The binder covered a surface of PRTRC system protein C from Deinococcus made up of proline-rich loops, a helical stretch bearing charged side chains, and parts of the neighboring strands. It was an antibody Fv, and its heavy-chain and light-chain residues are numbered sequentially along each chain, not by an antibody convention. All structures and binding outcomes described here were computational predictions, not experimental measurements.

The target sequence was: MITITTMPRTFRFKGQDLPDPNPSLTPKEVGKRYAHQFPELLSAEPLPPTVKNGVEVIEFKESFGTKG

The starting design was: VH: EVQLVQSGAEVKKPGSSVKVSCKASGYTFKIEFVHWVRQAPGQSLEWIGYIFSEIGYADYNQKFKNRATLTVDNPTNTAYMELSSLRSEDTAFYYCVNEEYVDEYWGQGTLVTVSS VL: DIQLTQSPSTLSASVGDRVTITCRASESVREGFRNYLTWFQQKPGKAPKLLMYAASNLASGVPSRFSGSGSGTEFTLTISSLQPDDFATYYCQQHLGDDKSFGQGTKVEVK

Here is the predicted structure of the unmutated complex.
Amino acid sequence: MITITTMPRTFRFKGQDLPDPNPSLTPKEVGKRYAHQFPELLSAEPLPPTVKNGVEVIEFKESFGTKG
Amino acid sequence: EVQLVQSGAEVKKPGSSVKVSCKASGYTFKIEFVHWVRQAPGQSLEWIGYIFSEIGYADYNQKFKNRATLTVDNPTNTAYMELSSLRSEDTAFYYCVNEEYVDEYWGQGTLVTVSS
Amino acid sequence: DIQLTQSPSTLSASVGDRVTITCRASESVREGFRNYLTWFQQKPGKAPKLLMYAASNLASGVPSRFSGSGSGTEFTLTISSLQPDDFATYYCQQHLGDDKSFGQGTKVEVK
Repeated sequence: MITITTMPRTFRFKGQDLPDPNPSLTPKEVGKRYAHQFPELLSAEPLPPTVKNGVEVIEFKESFGTKG
Repeated sequence: EVQLVQSGAEVKKPGSSVKVSCKASGYTFKIEFVHWVRQAPGQSLEWIGYIFSEIGYADYNQKFKNRATLTVDNPTNTAYMELSSLRSEDTAFYYCVNEEYVDEYWGQGTLVTVSS
Repeated sequence: DIQLTQSPSTLSASVGDRVTITCRASESVREGFRNYLTWFQQKPGKAPKLLMYAASNLASGVPSRFSGSGSGTEFTLTISSLQPDDFATYYCQQHLGDDKSFGQGTKVEVK
């Protein structure tokens, strides 16, 4: 009956929390949005999300060359 | 009120290029994340690409990747979309859309007509 | 690439009617716990207007008679009691696939 429309989300990279810059962006796009601050995020892959305390948590893993 | 003002209608011949501008009005409104979308008359919408203004990073629908170029001139708060090698099927209204968190602001549209 | 198919393509309705529009995706537009699906309203001669994001979240200034539901590949937009201002064409869009495609539209017109 109660619709929980969208769980809030946050991002993490190298142990740092990154607030959600725009809830309509995909995780890949969020990485690119933050690339000015963290150039590694241009090549980083978002990991599958987890949930902690009612928040969707998405961690970026730095890619070293070819993903595989 | 926040407005995006686009350049005026264009009539182009096949094989040429068009560059549409999209300027945010007022000092309190900064373009940050701009999409470009087109709509052929009487048809649905089609996504062309987006650009993050701060870093100049653009990404494109594969359909347009070799013909479209998105840029932003941050000092003038103006986004641009250039489409090359125009064909008659490129006749459409072209819209810029600035996204600010969960809010979207659309330009008024620019009709580009491609005919011989 | 993800195709979106809306139904019906055209809907005739009267003020006060409950209106339901369906958007079906050829592949899931859900990633994690979020559906990357947006609804737009467009009136003739005007740019589209954002109605809903993430399938079910109302955009700013949108009346509460609009609601959205669904997940994965099937979504609905519902207008609980149609008002004169609601006669328009409605589009869904997905943001997950690389083409960020739109549905073909559903025109809601006066009966």

At the outset, heavy-chain CDR-H2 lay against the target's helical face, and CDR-H3 met target Pro21 to Pro23. Light-chain CDR-L1 reached target Met7, Arg9, Thr26 and Pro49. Each round altered the running best and was judged against it.

From what the model said, heavy-chain p.Glu54Thr + light-chain p.His95Leu likely enhanced binding. Glu54, in CDR-H2, had rested on target His36, whereas threonine made no steady contact. In CDR-L3, leucine only grazed target Ser24 and Thr26, as histidine had. These contacts did not explain the gain, and neither change could be credited alone. Both entered the running best.

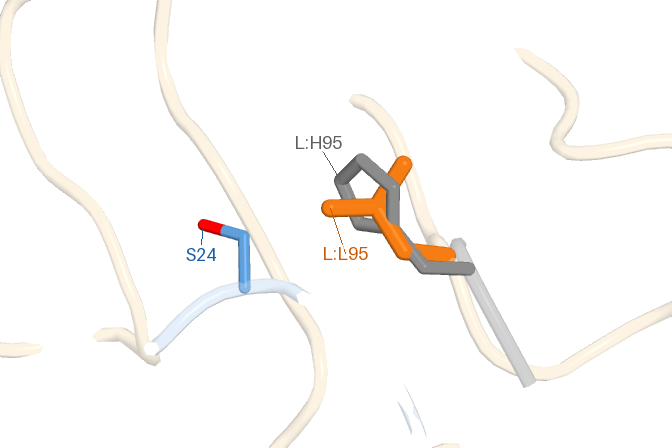
Light-chain p.His95Leu is shown beside target Ser24, with the old side chain gray, the new one orange and the target blue. These views use one predicted model apiece and draw its polar contacts as dashes; the text follows the consensus of the predictions, so the two can differ.

In summary, light-chain p.Tyr36Asn + p.Lys100Arg was a large predicted setback. Tyr36, in CDR-L1, had hydrogen-bonded to target Arg9 and lain against Leu25 and Thr26, while Lys100, in CDR-L3, had formed a salt bridge with target Glu29. The variant could not be placed reliably on the target. Asparagine may have been too short to replace the ring, but the two changes were not separated.

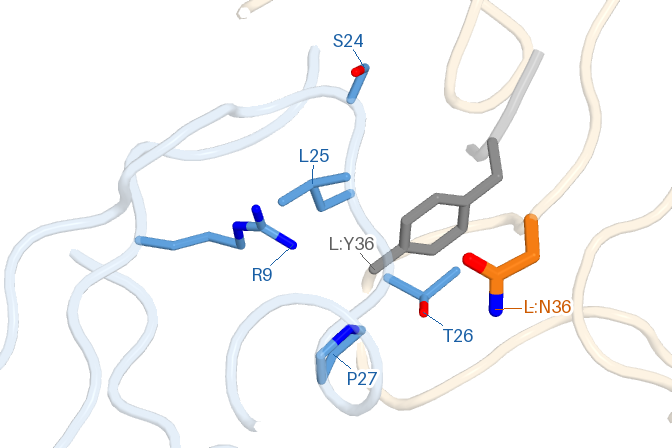
Light-chain p.Tyr36Asn is shown with target Arg9 and Ser24 to Pro27.

Heavy-chain p.Tyr57Phe was predicted to be binding-neutral. Both rings at this CDR-H2 position leaned on target Lys32 and Leu42, suggesting that the hydroxyl added little. Tyrosine was retained.

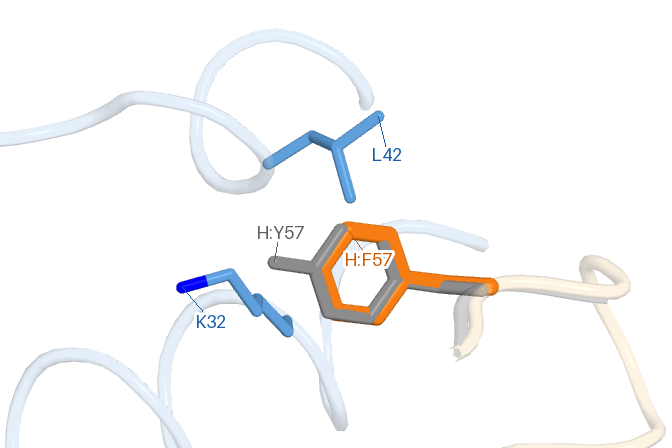
Heavy-chain p.Tyr57Phe is shown with target Lys32 and Leu42.

When light-chain p.Tyr36Trp was set against the running best, the predicted advantage lay with the running best. Tryptophan covered target Ser24 to Thr26 but gave up the hydrogen bond to Arg9, presumably for want of tyrosine's hydroxyl. Heavy-chain hydrogen bonds to target Glu29 and Asn22 also disappeared, and new contacts elsewhere apparently did not compensate.

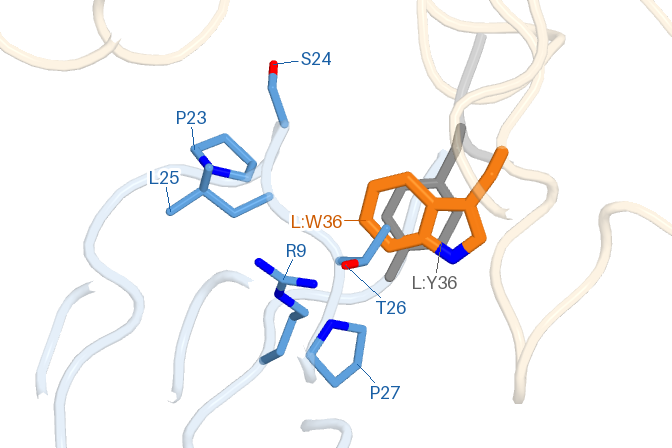
Light-chain p.Tyr36Trp is shown with target Arg9 and Pro23 to Pro27.

The modeled complex suggested that light-chain p.Gly32Ala + p.Leu95Met left binding about the same. Alanine's methyl group, in CDR-L1, settled on target Pro49, which glycine had only skimmed, and methionine remained peripheral. Light-chain Phe33 lost its backbone hydrogen bond to target Glu56, possibly offsetting the added packing. Neither change was kept.

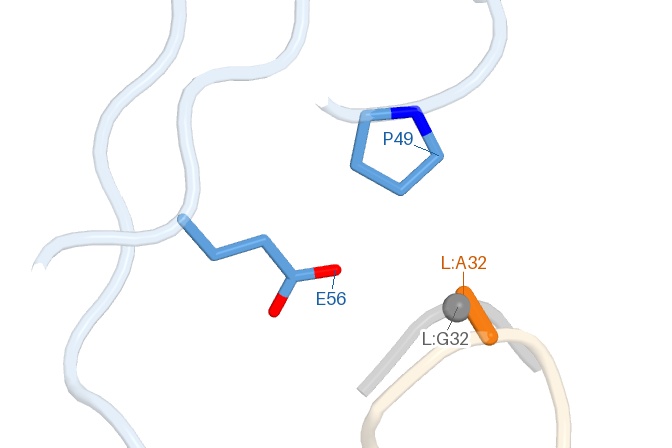
Light-chain p.Gly32Ala is shown with target Pro49 and Glu56.

Light-chain p.Glu31Trp probably made a better binder, according to the model. The CDR-L1 glutamate had hardly reached target Pro27 and Glu56. Tryptophan spread across target Pro27, Pro46, Leu47, Pro49 and Ile58. Proline rings stack well against aromatic faces, so the gain plausibly came from covering a nonpolar patch ill suited to a carboxylate. The change joined the running best.

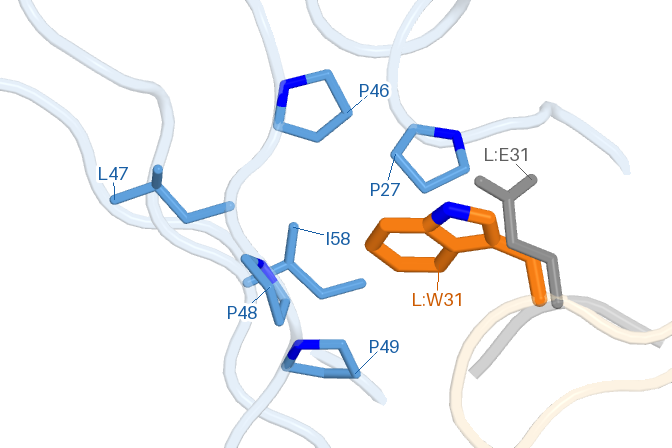
Light-chain p.Glu31Trp is shown with target Pro27, Pro46 to Pro49 and Ile58.

By the model's account, heavy-chain p.Phe52Gly likely enhanced binding. The CDR-H2 phenylalanine had touched target Leu25, Glu29, Lys32 and Arg33, and glycine held none of these contacts. Instead, heavy-chain Phe33 and Tyr50 closed on Arg33, with Tyr50 adding a hydrogen bond. Removing the ring may have let the arginine settle among better partners, despite the loss of salt bridges from heavy-chain Glu32 and light-chain Lys100. Glycine was carried forward.

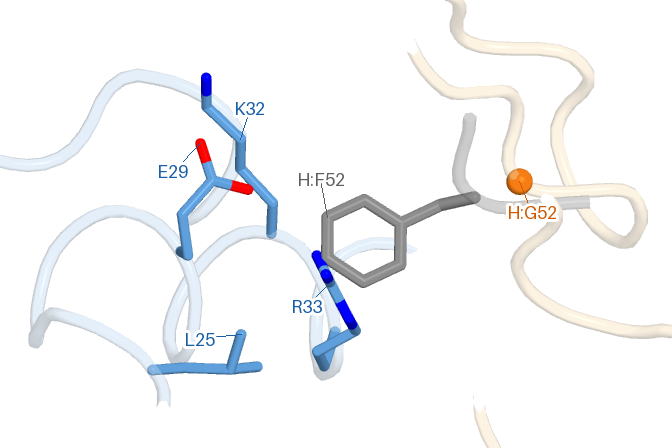
Heavy-chain p.Phe52Gly is shown with target Leu25, Glu29, Lys32 and Arg33.

Light-chain p.Ala54Val amounted to a neutral change in the prediction. Alanine, in CDR-L2, had brushed target Thr6 and Pro23, whereas valine pressed on Ser24. A light-chain Arg34 salt bridge to target Glu56 appeared as other contacts lapsed, perhaps balancing out. Alanine stayed.

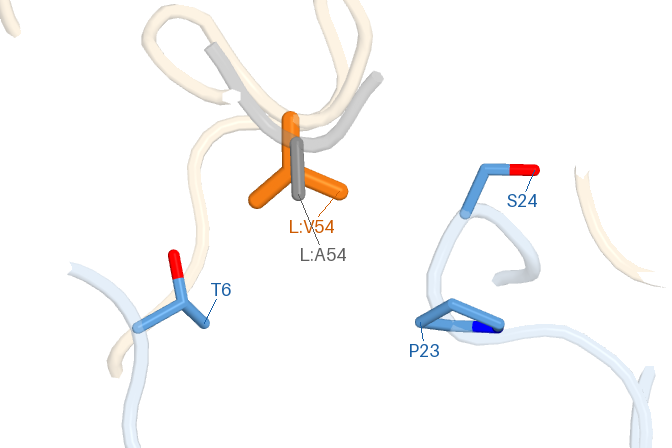
Light-chain p.Ala54Val is shown with target Thr6, Pro23 and Ser24.

Heavy-chain p.Tyr50Gln was likewise computed to be binding-neutral. Glutamine's amide preserved this CDR-H2 position's hydrogen bond to target Glu29, but not the bonding and packing with Arg33. Light-chain Lys100 regained its salt bridge to Glu29, which may have made up the difference. The running best kept tyrosine.

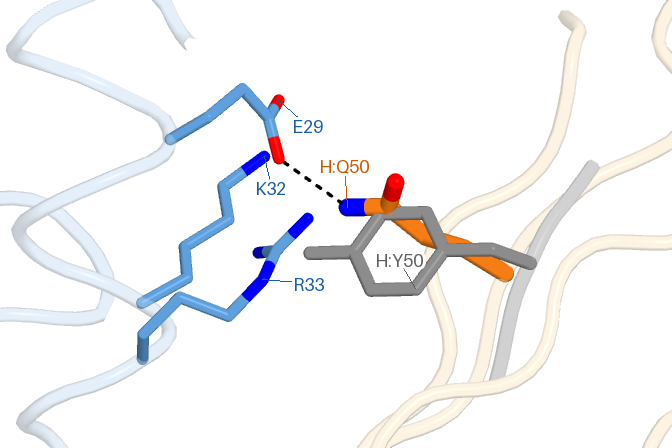
Heavy-chain p.Tyr50Gln is shown with target Glu29, Lys32 and Arg33.

Between light-chain p.Tyr53Asn and the running best, predicted binding favored the running best. This framework tyrosine had covered target Pro23 and Ser24, whereas asparagine reached only Ser24. Losing a ring against proline was a plausible cause, although heavy-chain contacts with target Arg33 and His36 also fell away.

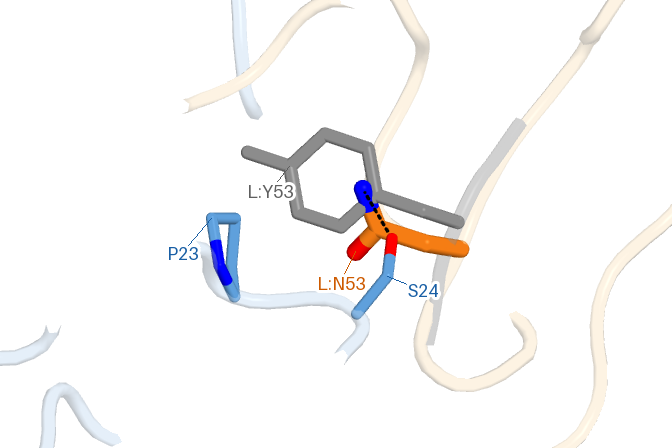
Light-chain p.Tyr53Asn is shown with target Pro23 and Ser24.

The modeled complex indicated that heavy-chain p.Tyr50Phe + light-chain p.Ala54Tyr greatly loosened binding. Phe50 touched target Glu29 but, lacking a hydroxyl, could not hydrogen-bond to it or to Arg33. Tyr54 bonded to the backbone of target Pro23, while heavy-chain Glu99 lost its salt bridge to Arg33. Either the lost polar contacts or the added bulk could have been responsible.

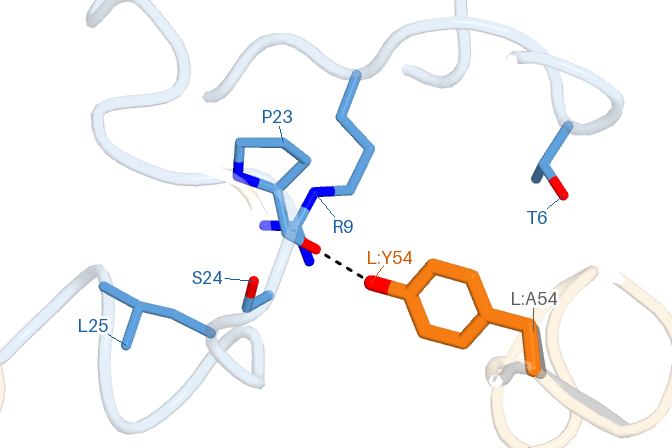
Light-chain p.Ala54Tyr is shown with target Thr6, Arg9 and Pro23 to Leu25, the old binder laid onto the new pose.

Heavy-chain p.Ile55Leu was judged by the model a probably neutral change. Leucine, in CDR-H2, kept isoleucine's contact with target His36 and added Ala35, so either aliphatic shape seemed to fit. Heavy-chain Tyr50 lost its bond to target Glu29 as light-chain Lys100 regained its own. Isoleucine remained.

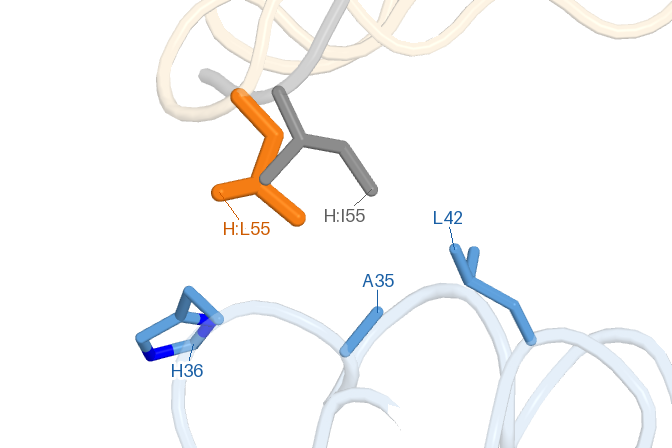
Heavy-chain p.Ile55Leu is shown with target Ala35, His36 and Leu42.

From what the model said, light-chain p.Tyr36Trp, now made in the updated running best, likely diminished binding severely. Tryptophan lay along target Leu25 to Pro27 but again lacked the Arg9 hydrogen bond, and it lost Ser24. Heavy-chain Tyr50 also released target Glu29 and Arg33, suggesting that the larger ring disturbed the wider interface.

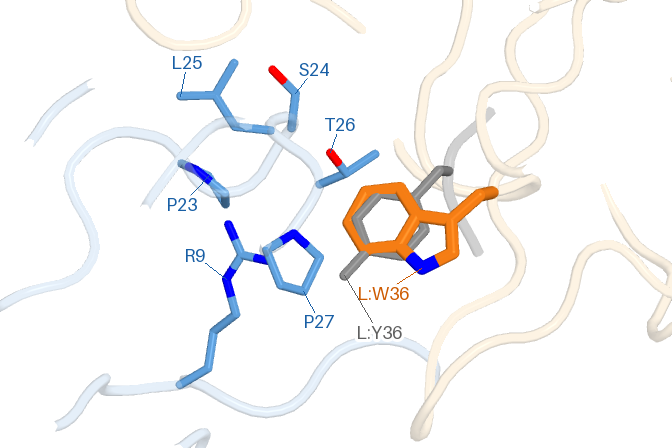
Light-chain p.Tyr36Trp is shown with target Arg9 and Pro23 to Pro27.

Taken together, light-chain p.Tyr36Leu + p.Leu95Gln was a large predicted setback. Leu36 retained only target Thr26 and could offer Arg9 no hydrogen bond, while Gln95 loosened the contact with target Ser24. The pairing prevented firm attribution, but every variant lacking Tyr36 had fared worse in the predictions.

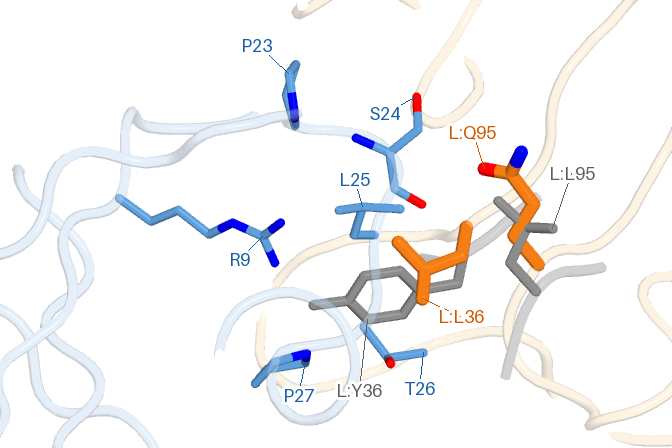
Light-chain p.Tyr36Leu + p.Leu95Gln is shown with target Arg9 and Pro23 to Pro27.

Light-chain p.Leu96Ala was expected to be binding-neutral. Both side chains at this CDR-L3 position scarcely reached target Thr26, so trimming probably removed little of use. The change was not adopted.

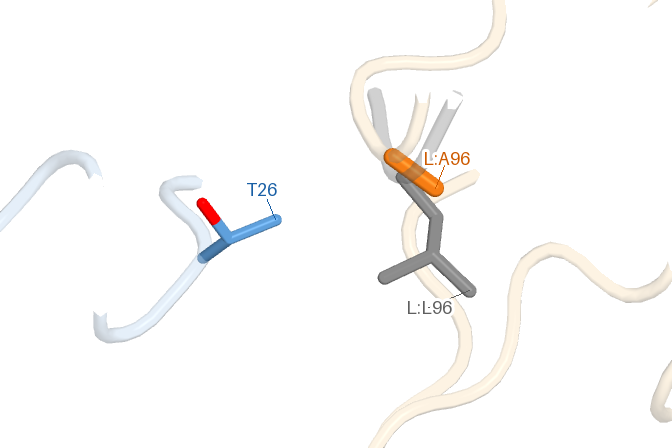
Light-chain p.Leu96Ala is shown with target Thr26.

With heavy-chain p.His35Tyr + p.Tyr57Ser set against the running best, the computed advantage went to the running best. His35, in CDR-H1, had grazed target Arg33, and tyrosine found no steady partner. Ser57 kept target Leu42 but lost Lys32. Since phenylalanine had been tolerated at 57, the missing ring was a reasonable suspect, though its effect was not isolated.

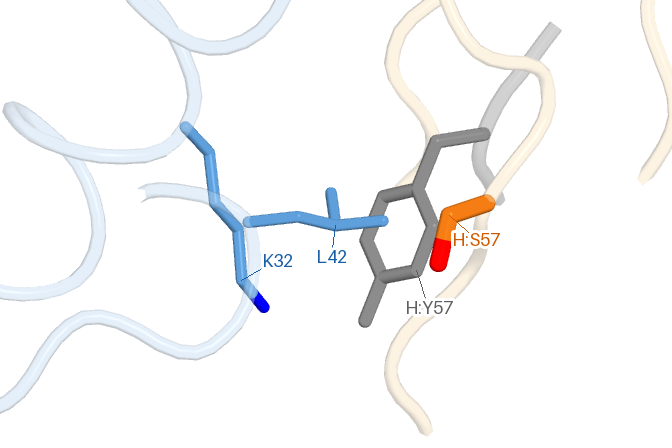
Heavy-chain p.Tyr57Ser is shown with target Lys32 and Leu42.

The best design overall carried heavy-chain p.Glu54Thr + p.Phe52Gly and light-chain p.His95Leu + p.Glu31Trp. It was predicted to bind far better than the starting design, with a confidently modeled interface.

Its sequence was: VH: EVQLVQSGAEVKKPGSSVKVSCKASGYTFKIEFVHWVRQAPGQSLEWIGYIGSTIGYADYNQKFKNRATLTVDNPTNTAYMELSSLRSEDTAFYYCVNEEYVDEYWGQGTLVTVSS VL: DIQLTQSPSTLSASVGDRVTITCRASESVRWGFRNYLTWFQQKPGKAPKLLMYAASNLASGVPSRFSGSGSGTEFTLTISSLQPDDFATYYCQQLLGDDKSFGQGTKVEVK

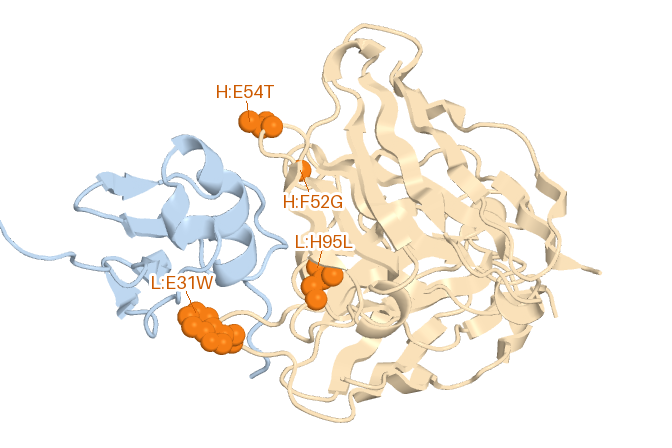
The whole final complex is shown with the target pale blue, the binder pale orange and the side chains that differ from the start as orange spheres.

The predictions favored aromatic side chains along the target's proline-rich loops. In the light chain, these were tryptophan at 31 over the patch around target Pro49, tyrosine at 53 against target Pro23, and tyrosine at 36, which both covered target Ser24 to Pro27 and bonded to Arg9. Light-chain Phe33 and Arg34 and heavy-chain Glu99 and Tyr101 also supplied contacts in both the starting and final designs, but were never varied.

On the target's helical face, the predictions favored glycine over phenylalanine at heavy-chain 52, apparently leaving room for target Arg33. They were compatible with a hydrogen-bonding side chain at heavy-chain 50, an aliphatic one at 55 and an aromatic one at 57 beside target Lys32 and Leu42. They argued against replacing light-chain Tyr36, shrinking light-chain Tyr53, or combining phenylalanine at heavy-chain 50 with tyrosine at light-chain 54.